Interviewer: The target is 2-oxo-4-hydroxy-4-carboxy-5-ureidoimidazoline decarboxylase.

Target sequence: MPPTLEELFEGSTPLARRLAREGPYSSQHALIDRARVLVDALTEEEKIATLNAHPRIGEDPHRMSVRSRAEQGQEDALPELARLNAEYEDRFGFRFVVFVNRRPKSEIAAVLRQRLNRTRAEELEAGLRAIVDIAEDRSRG

Starting minibinder: RDRDRDRDRDRLYEEALLNVWPFQMWLLNGEPPDEEAFLRFQRRYGEVMRDHPVYREYKALFQ

A model of the two together, with the target as the first chain:
Amino acid sequence: MPPTLEELFEGSTPLARRLAREGPYSSQHALIDRARVLVDALTEEEKIATLNAHPRIGEDPHRMSVRSRAEQGQEDALPELARLNAEYEDRFGFRFVVFVNRRPKSEIAAVLRQRLNRTRAEELEAGLRAIVDIAEDRSRG
Amino acid sequence: RDRDRDRDRDRLYEEALLNVWPFQMWLLNGEPPDEEAFLRFQRRYGEVMRDHPVYREYKALFQ
């Protein structure tokens, strides 16, 4: 069964709501293409709300959607990830979001450490791009 | 009163729009219709979605 927009985008986020209002779409490709354009049109407040809907890497499985749990796998959370997530959120004011793409949490921790050295603007863009990449991956499965 | 009901209807319609996408994908892909899934959707959203083109097309599959 194809996912709903809430399942693709982790709930009734500003991005998901704009996409829903502009429907219907001619294909899954058209939906994803539109999402990539719309992320740039969101206000900063909307961008942050869209990012904050995604669970943290290493989040309690009971607080994650079925798709988020599958994407993060069954690997135990690393204590380092909790500290890194907190540092990231303190520095930038929004959640770290990355398209895991089947990578182990140790590799994701390394990515997170490197991204702490980037600008807030770069991270806002990277996180939103990741959200659309995750939705694209979900739409293929 | 009427304002509150309008807001509740608008929220339900927005929710329906977030959840109608699977039915559009079924139509686009030519997959066999899933009446049980559609009836669940219709029970919750049918009133607010009665004029929506995807809803109408999918509903027509069962008439």
């Amino acid at each position: 069964m194809p996912p709903t927009l809430e399942e693709l985008f982790e709930g009734s986020t500003p991005l998901a709501r704009r996409l829903a209002r502009e429907g219907p779409y001619s294909s899954q490709h058209a939906l994803i293409d539109r999402a990539r354009v719309l992320v740039d049109a969101l206000t900063e407040e909307e961008k942050i709300a869209t990012l904050n809907a995604h669970p943290r890497i290493g989040e309690d499985p009971h607080r994650m959607s079925v798709r988020s749990r599958a994407e993060q796998g069954q690997e135990d959370a690393l204590p380092e990830l909790a500290r890194l997530n907190a540092e990231y959120e303190d520095r930038f004011g929004f959640r770290f979001v990355v398209f895991v793409n089947r990578r182990p949490k140790s590799e994701i921790a390394a990515v997170l450490r490197q991204r702490l050295n980037r600008t807030r603007a770069e991270e806002l863009e990277a996180g939103l791009r990741a959200i659309v990449d995750i939705a694209e991956d979900r739409s293929r499965g | 009163r009427d304002r509150d009901r309008d807001r509740d209807r608008d929220r339900l319609y927005e929710e329906a729009l977030l959840n109608v996408w699977p039915f559009q994908m079924w139509l686009l892909n030519g997959e066999p219709p899933d009446e049980e899934a559609f009836l669940r959707f219709q029970r919750r959203y049918g009133e607010v979605m009665r004029d929506h083109p995807v809803y109408r097309e999918y509903k027509a599959l069962f008439q």

Designer: Every structure and effect described here is computed, not measured.

Interviewer: The first candidate is L28F+A60R. In the binder's first helix, L28 touches target S26, while A60, in the third, has no steady contact. What happens?

Designer: Predicted affinity decreases, so the starting design remains our template. F28 reaches target Y25 as well as S26, and R60 stays uninvolved. The contacts don't explain the loss.

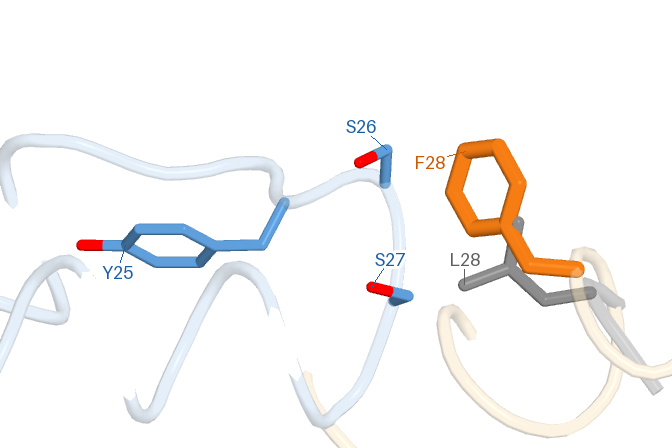
L28F beside target Y25, S26 and S27, with the old side chain gray, the new one orange and target residues blue. Only one of the repeated predictions is pictured each time, with dashes for its possible hydrogen bonds; the discussion ignores those that don't recur across predictions.

Interviewer: And Q24L+L28F? Binder Q24, also in the first helix, rests against target loop residues P24 and Y25 and hydrogen-bonds to the Y25 backbone.

Designer: A large predicted loss, with no reliable binding pose. Leucine's side chain cannot make that hydrogen bond, which may explain why this fares worse than the previous pair.

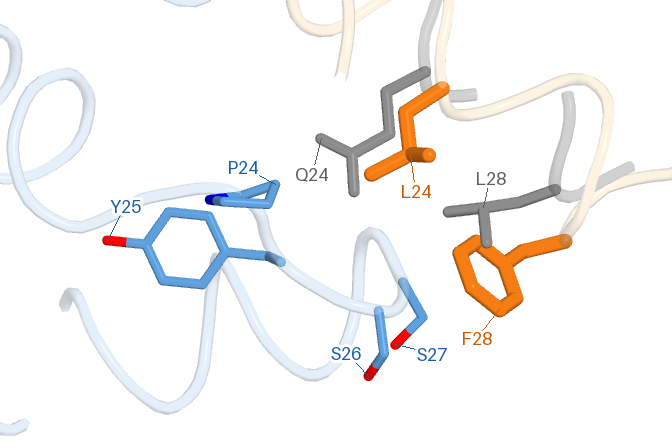
Q24L+L28F near target P24, Y25 and S26.

Interviewer: What about L17A+L18F? Binder L17 touches target A20. L18 nestles among target E6, S12, A16 and A20, with a backbone-to-backbone hydrogen bond to L5.

Designer: Predicted affinity is far lower, and the placement becomes uncertain. Phenylalanine may crowd that site, while alanine offers less nonpolar surface.

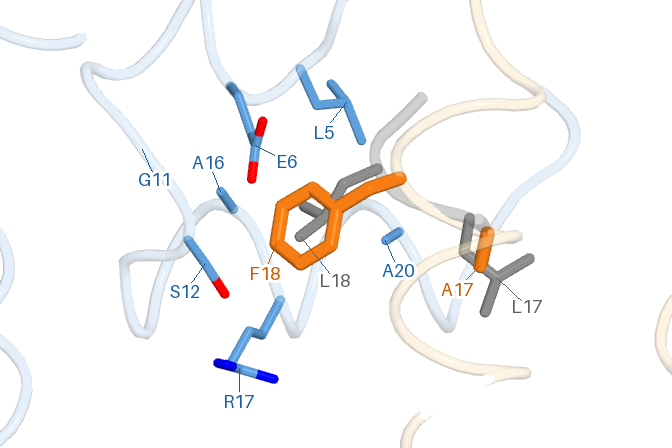
L17A+L18F around target L5, E6, S12, A16 and A20.

Interviewer: E14M+Q24N changes Q24 again, along with the first-helix glutamate that forms a salt bridge with target R21.

Designer: That is expected to enhance affinity, and it becomes the template. M14 lies against target R17 and R21, plausibly along the nonpolar stems of those arginines. The shorter N24 keeps the P24 contact and the bond to the Y25 backbone. Either mutation could be responsible.

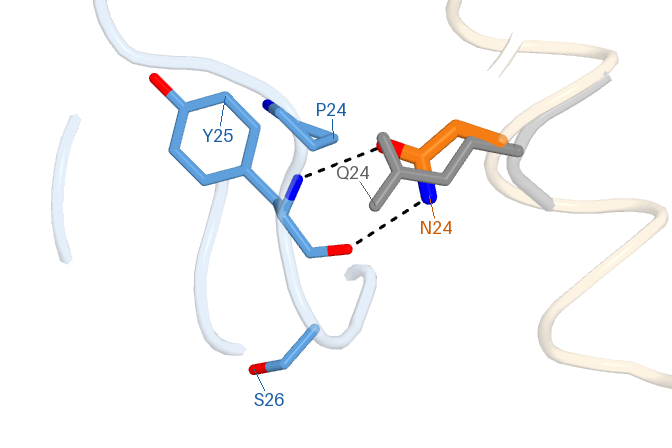
Q24N beside target P24, Y25 and S26.

Interviewer: How about N19Q+D34H? Binder N19 touches target T4 and hydrogen-bonds to E6. D34 sits in a binder loop without steady contact.

Designer: Predicted affinity increases, and both mutations join the template. Q19 keeps the E6 bond but leaves T4, and H34 makes no lasting contact. The longer amide might meet E6 more comfortably, but the contacts give no clear reason.

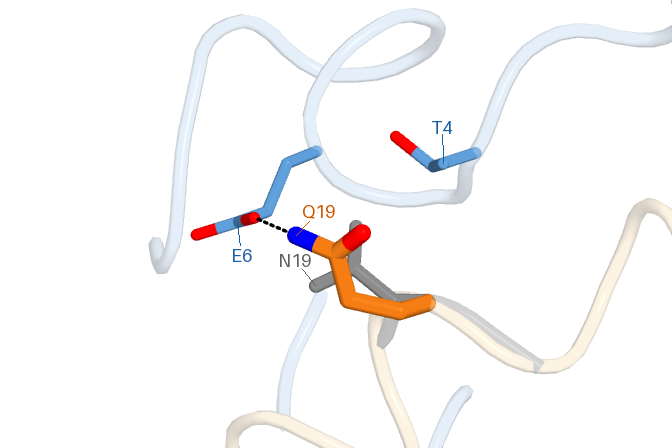
N19Q near target T4 and E6.

Interviewer: Next is M14F+L28D, changing the binder's contacts with the target arginines and with S26.

Designer: Predicted affinity decreases sharply, leaving no convincing pose. A rigid ring may follow the arginines less well than methionine, or aspartate may be costly to shield from water.

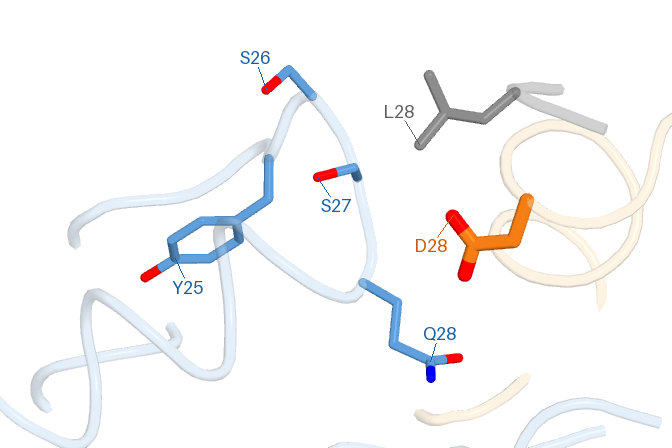
L28D, overlaid on the template's pose, near target Y25, S26 and S27.

Interviewer: M14E+Q19N restores two starting residues, where the template touches target R17 and R21 and bonds to E6.

Designer: It gives a predicted loss. E14 regains the R21 salt bridge without touching R17, and N19 again contacts T4 and E6. An exposed salt bridge may be worth less than methionine's packing, though position 19 could also matter.

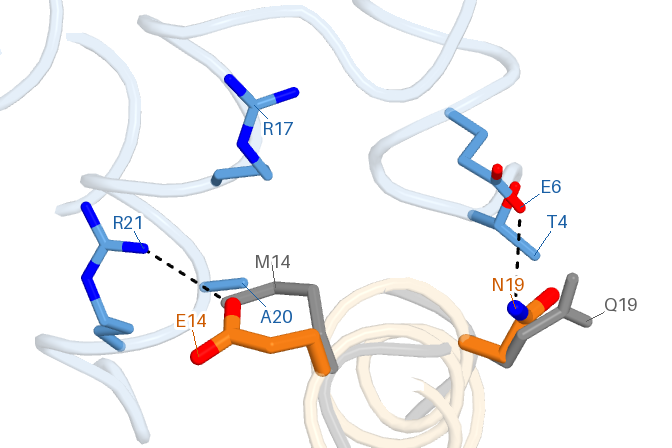
M14E+Q19N with target T4, E6, R17 and R21.

Interviewer: What does W26R+L28F do? Binder W26 covers M1 and P2 at the target's N-terminus, and L28 meets S26.

Designer: Predicted affinity is lower. R26 still touches M1 and P2, F28 adds Y25, and binder F23 and H34 now reach target M1. So more contact need not help. Tryptophan's flat face may suit those nonpolar residues better, but F28 is also suspect.

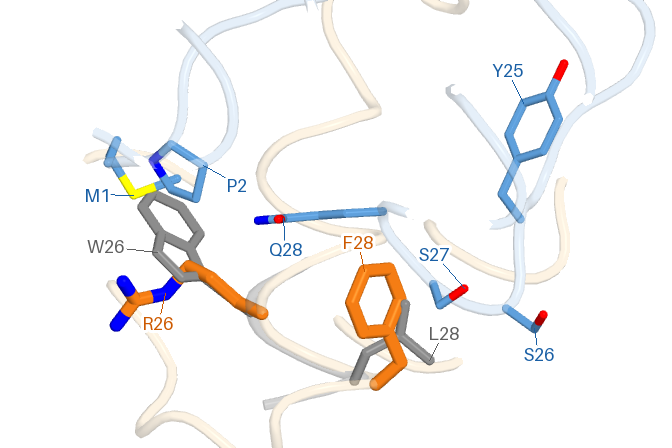
W26R+L28F with target M1, P2, Y25 and S26.

Interviewer: Consider L17I+N24R, at the contact with target A20 and the hydrogen bond to the Y25 backbone.

Designer: The predicted loss is large, and no dependable pose emerges. Arginine can donate hydrogen bonds but is probably too long here. Isoleucine's branching near the backbone could also disturb the helix.

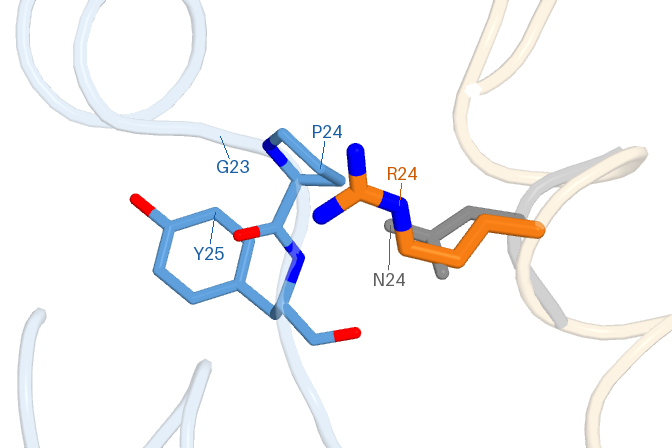
N24R, overlaid on the template's pose, beside target G23, P24 and Y25.

Interviewer: And M14Y+N24L, replacing the methionine on the target arginines and that same hydrogen-bonding asparagine?

Designer: This is expected to reduce affinity greatly, and the binder has no clear placement. As before, leucine removes the amide at 24, and a ring at 14 may add to the trouble.

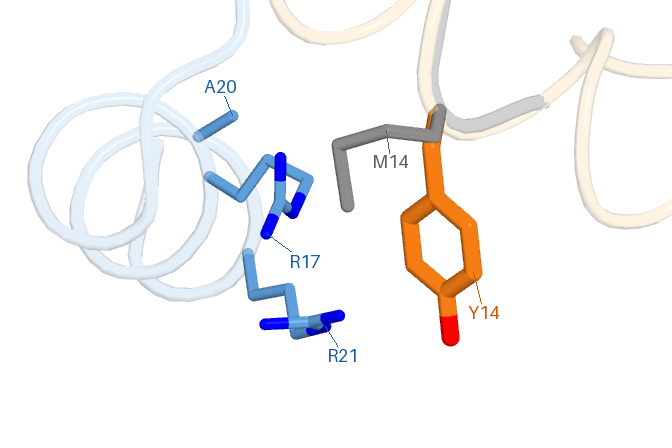
M14Y, overlaid on the template's pose, near target R17, A20 and R21.

Interviewer: L18K+L28E puts charges where leucines meet the target's A16 and A20 patch and its S26.

Designer: Predicted affinity falls steeply, without a trustworthy pose. Lysine might seem a partner for target E6, but burying its charge beside the alanines probably costs more than it returns. E28 could contribute too.

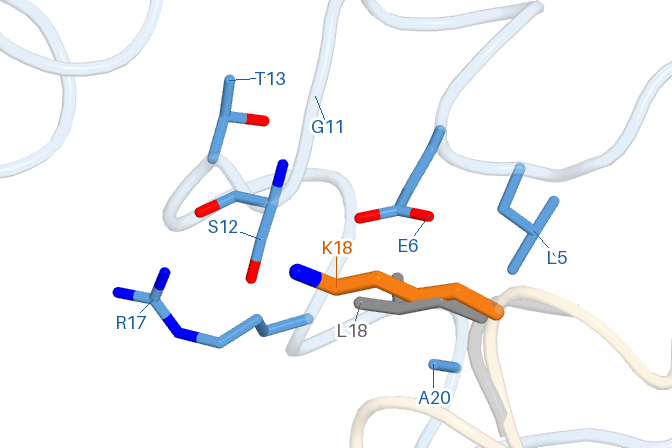
L18K, overlaid on the template's pose, among target L5, E6, S12 and A20.

Interviewer: What about M14R+W21Y? M14 lies on the target arginines, and binder W21 packs against target L5, Y25, Q28 and L31.

Designer: Here predicted affinity is much lower, and the arrangement is unresolved. Tyrosine may underfill that largely hydrophobic site, while R14 would bring a positive charge up to the target's own.

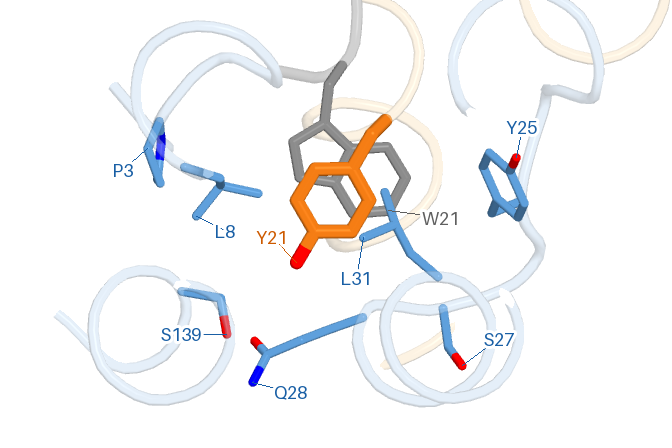
W21Y near target Y25, Q28 and L31.

Interviewer: M14S+L17A shortens the side chains touching target R17, R21 and A20. The result?

Designer: A large predicted loss. S14 has no steady contact, although A17 still reaches A20. Reduced packing along this target helix is the likely cause. Since A17 allows a pose here, L18F looks the likelier disruptor in their earlier pairing.

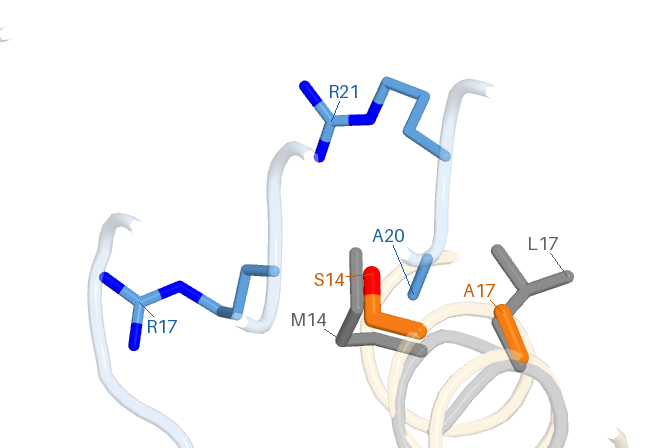
L17A+M14S facing target R17, A20 and R21.

Interviewer: Then M14E+N24Q, returning to the starting residues opposite the target arginines and the P24 loop?

Designer: Predicted affinity decreases. E14 bridges to target R21, and Q24 touches P24 and Y25 while keeping the backbone bond. This supports the methionine and asparagine pair without separating their contributions.

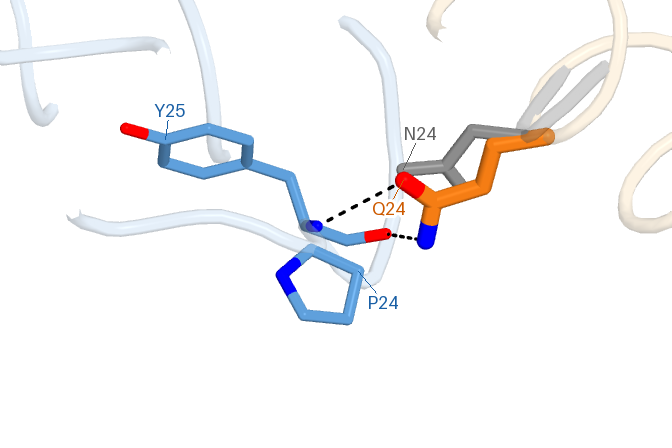
N24Q beside target P24 and Y25.

Interviewer: How does L18E+L28V fare, again at the leucines on the target's alanine patch and S26?

Designer: It is expected to reduce affinity severely, and no pose is credible. Glutamate would sit partly buried near target E6, a like charge. Valine's own effect can't be separated out.

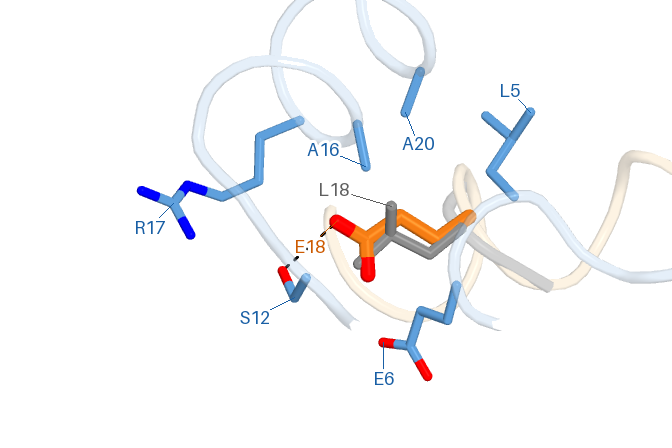
L18E among target L5, E6, S12, A16 and A20.

Interviewer: L18I+N24L swaps the leucine on that patch for its isomer and changes the residue bonded to target Y25.

Designer: Predicted affinity is far lower, with the placement again in doubt. Every candidate with leucine at 24 has behaved this way, so we can't say whether isoleucine fits at 18.

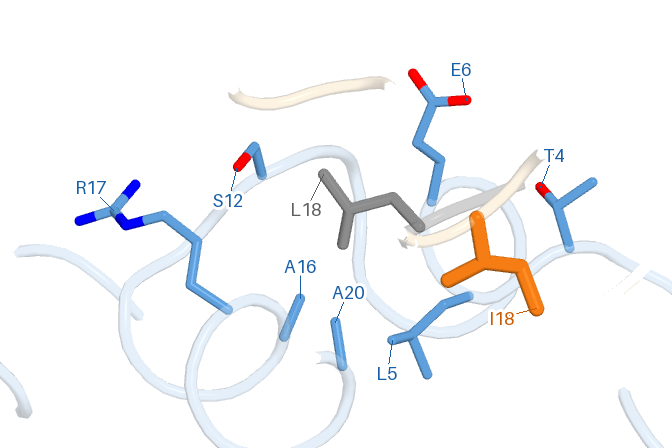
L18I among target L5, E6, S12, A16 and A20.

Interviewer: What of M25F+L28I? Binder M25 touches target P2 and Q28, and L28 touches S26.

Designer: A predicted gain, which makes this the template. F25 keeps P2 but leaves Q28, and I28 shifts to target S27. Aromatic rings often pack well on proline, and isoleucine may fit the loop better, but neither mutation can claim the credit alone.

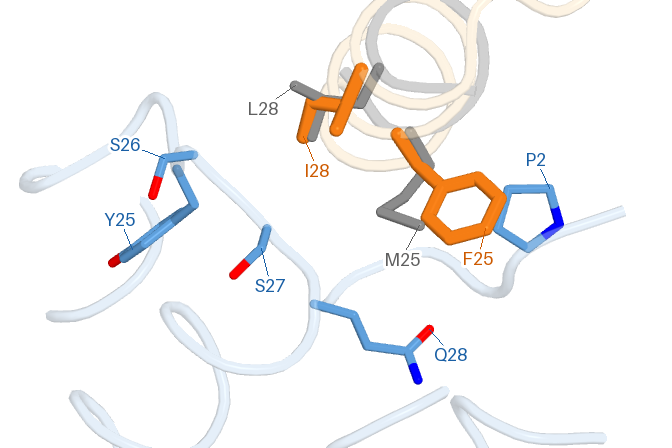
M25F+L28I with target P2, S26, S27 and Q28.

Interviewer: Now L18R+I28F, at the leucine on the target's alanine patch and the isoleucine against S27.

Designer: Predicted affinity drops heavily, and the pose is unreliable. Arginine is probably too long and polar for that patch. F28 has also appeared only in candidates with predicted losses.

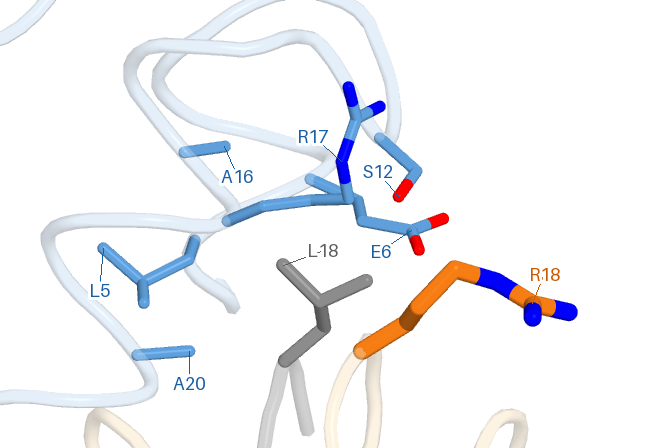
L18R among target L5, E6, S12, A16 and A20.

Interviewer: And R1M+N24Q? Binder R1 is in a loop with no steady contact, while N24 touches target P24 and bonds to Y25.

Designer: The predicted loss is large. The new methionine stays uninvolved and Q24 keeps the hydrogen bond while adding packing on Y25, but binder W21 loses target L5. The longer amide may nudge the helix, though the starting design had both Q24 and that L5 contact, so the explanation is incomplete.

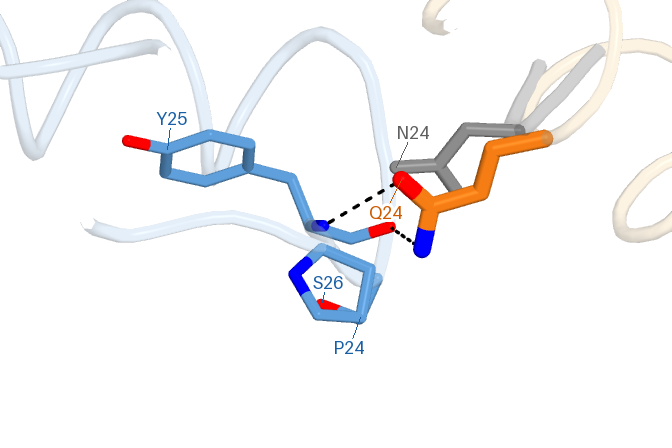
N24Q near target P24, Y25 and S26.

Interviewer: Which design is best overall?

Designer: The one carrying E14M+N19Q+Q24N+M25F+L28I+D34H, whose predicted affinity is far higher than the starting design's, with a confidently modelled interface.

Final sequence: RDRDRDRDRDRLYMEALLQVWPFNFWLINGEPPHEEAFLRFQRRYGEVMRDHPVYREYKALFQ

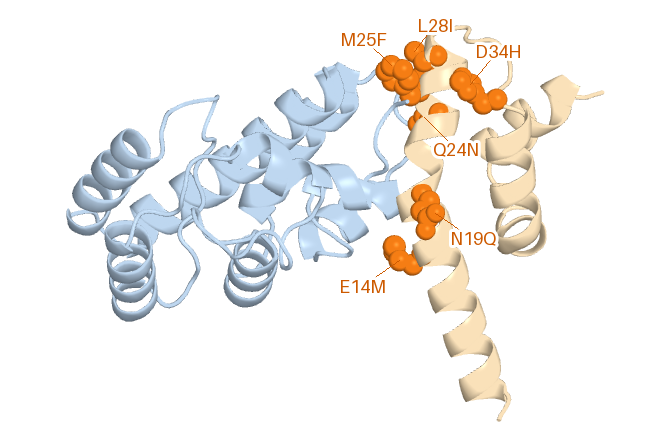
The whole final complex, with the target pale blue, the binder pale orange and side chains that differ from the start as orange spheres.

Interviewer: What does this target want from a binder?

Designer: The predictions favor a mostly hydrophobic face on the first helix. Flexible M14 lies along target R17 and R21, L17 meets A20, and L18 sits among E6, S12, A16 and A20, its backbone bonded to L5. Large, aromatic W21 packs against target L5, Y25, Q28 and L31. Binder P22, F25 and W26 cover the target's N-terminus around P2, I28 meets S27, and P53 and V54 from the third helix support target P24.

Amides suit the polar spots. Binder N24 bonds to the target's Y25 backbone, and Q19 ends up against T4, without its earlier E6 bond.

Because mutations came in pairs, the cautions are tentative. The predictions disfavor replacing L18, especially with a charge, shrinking W21, or putting arginine at 26. They also argue against leucine or arginine at 24, phenylalanine or acids at 28, and rings, charges or serine at 14.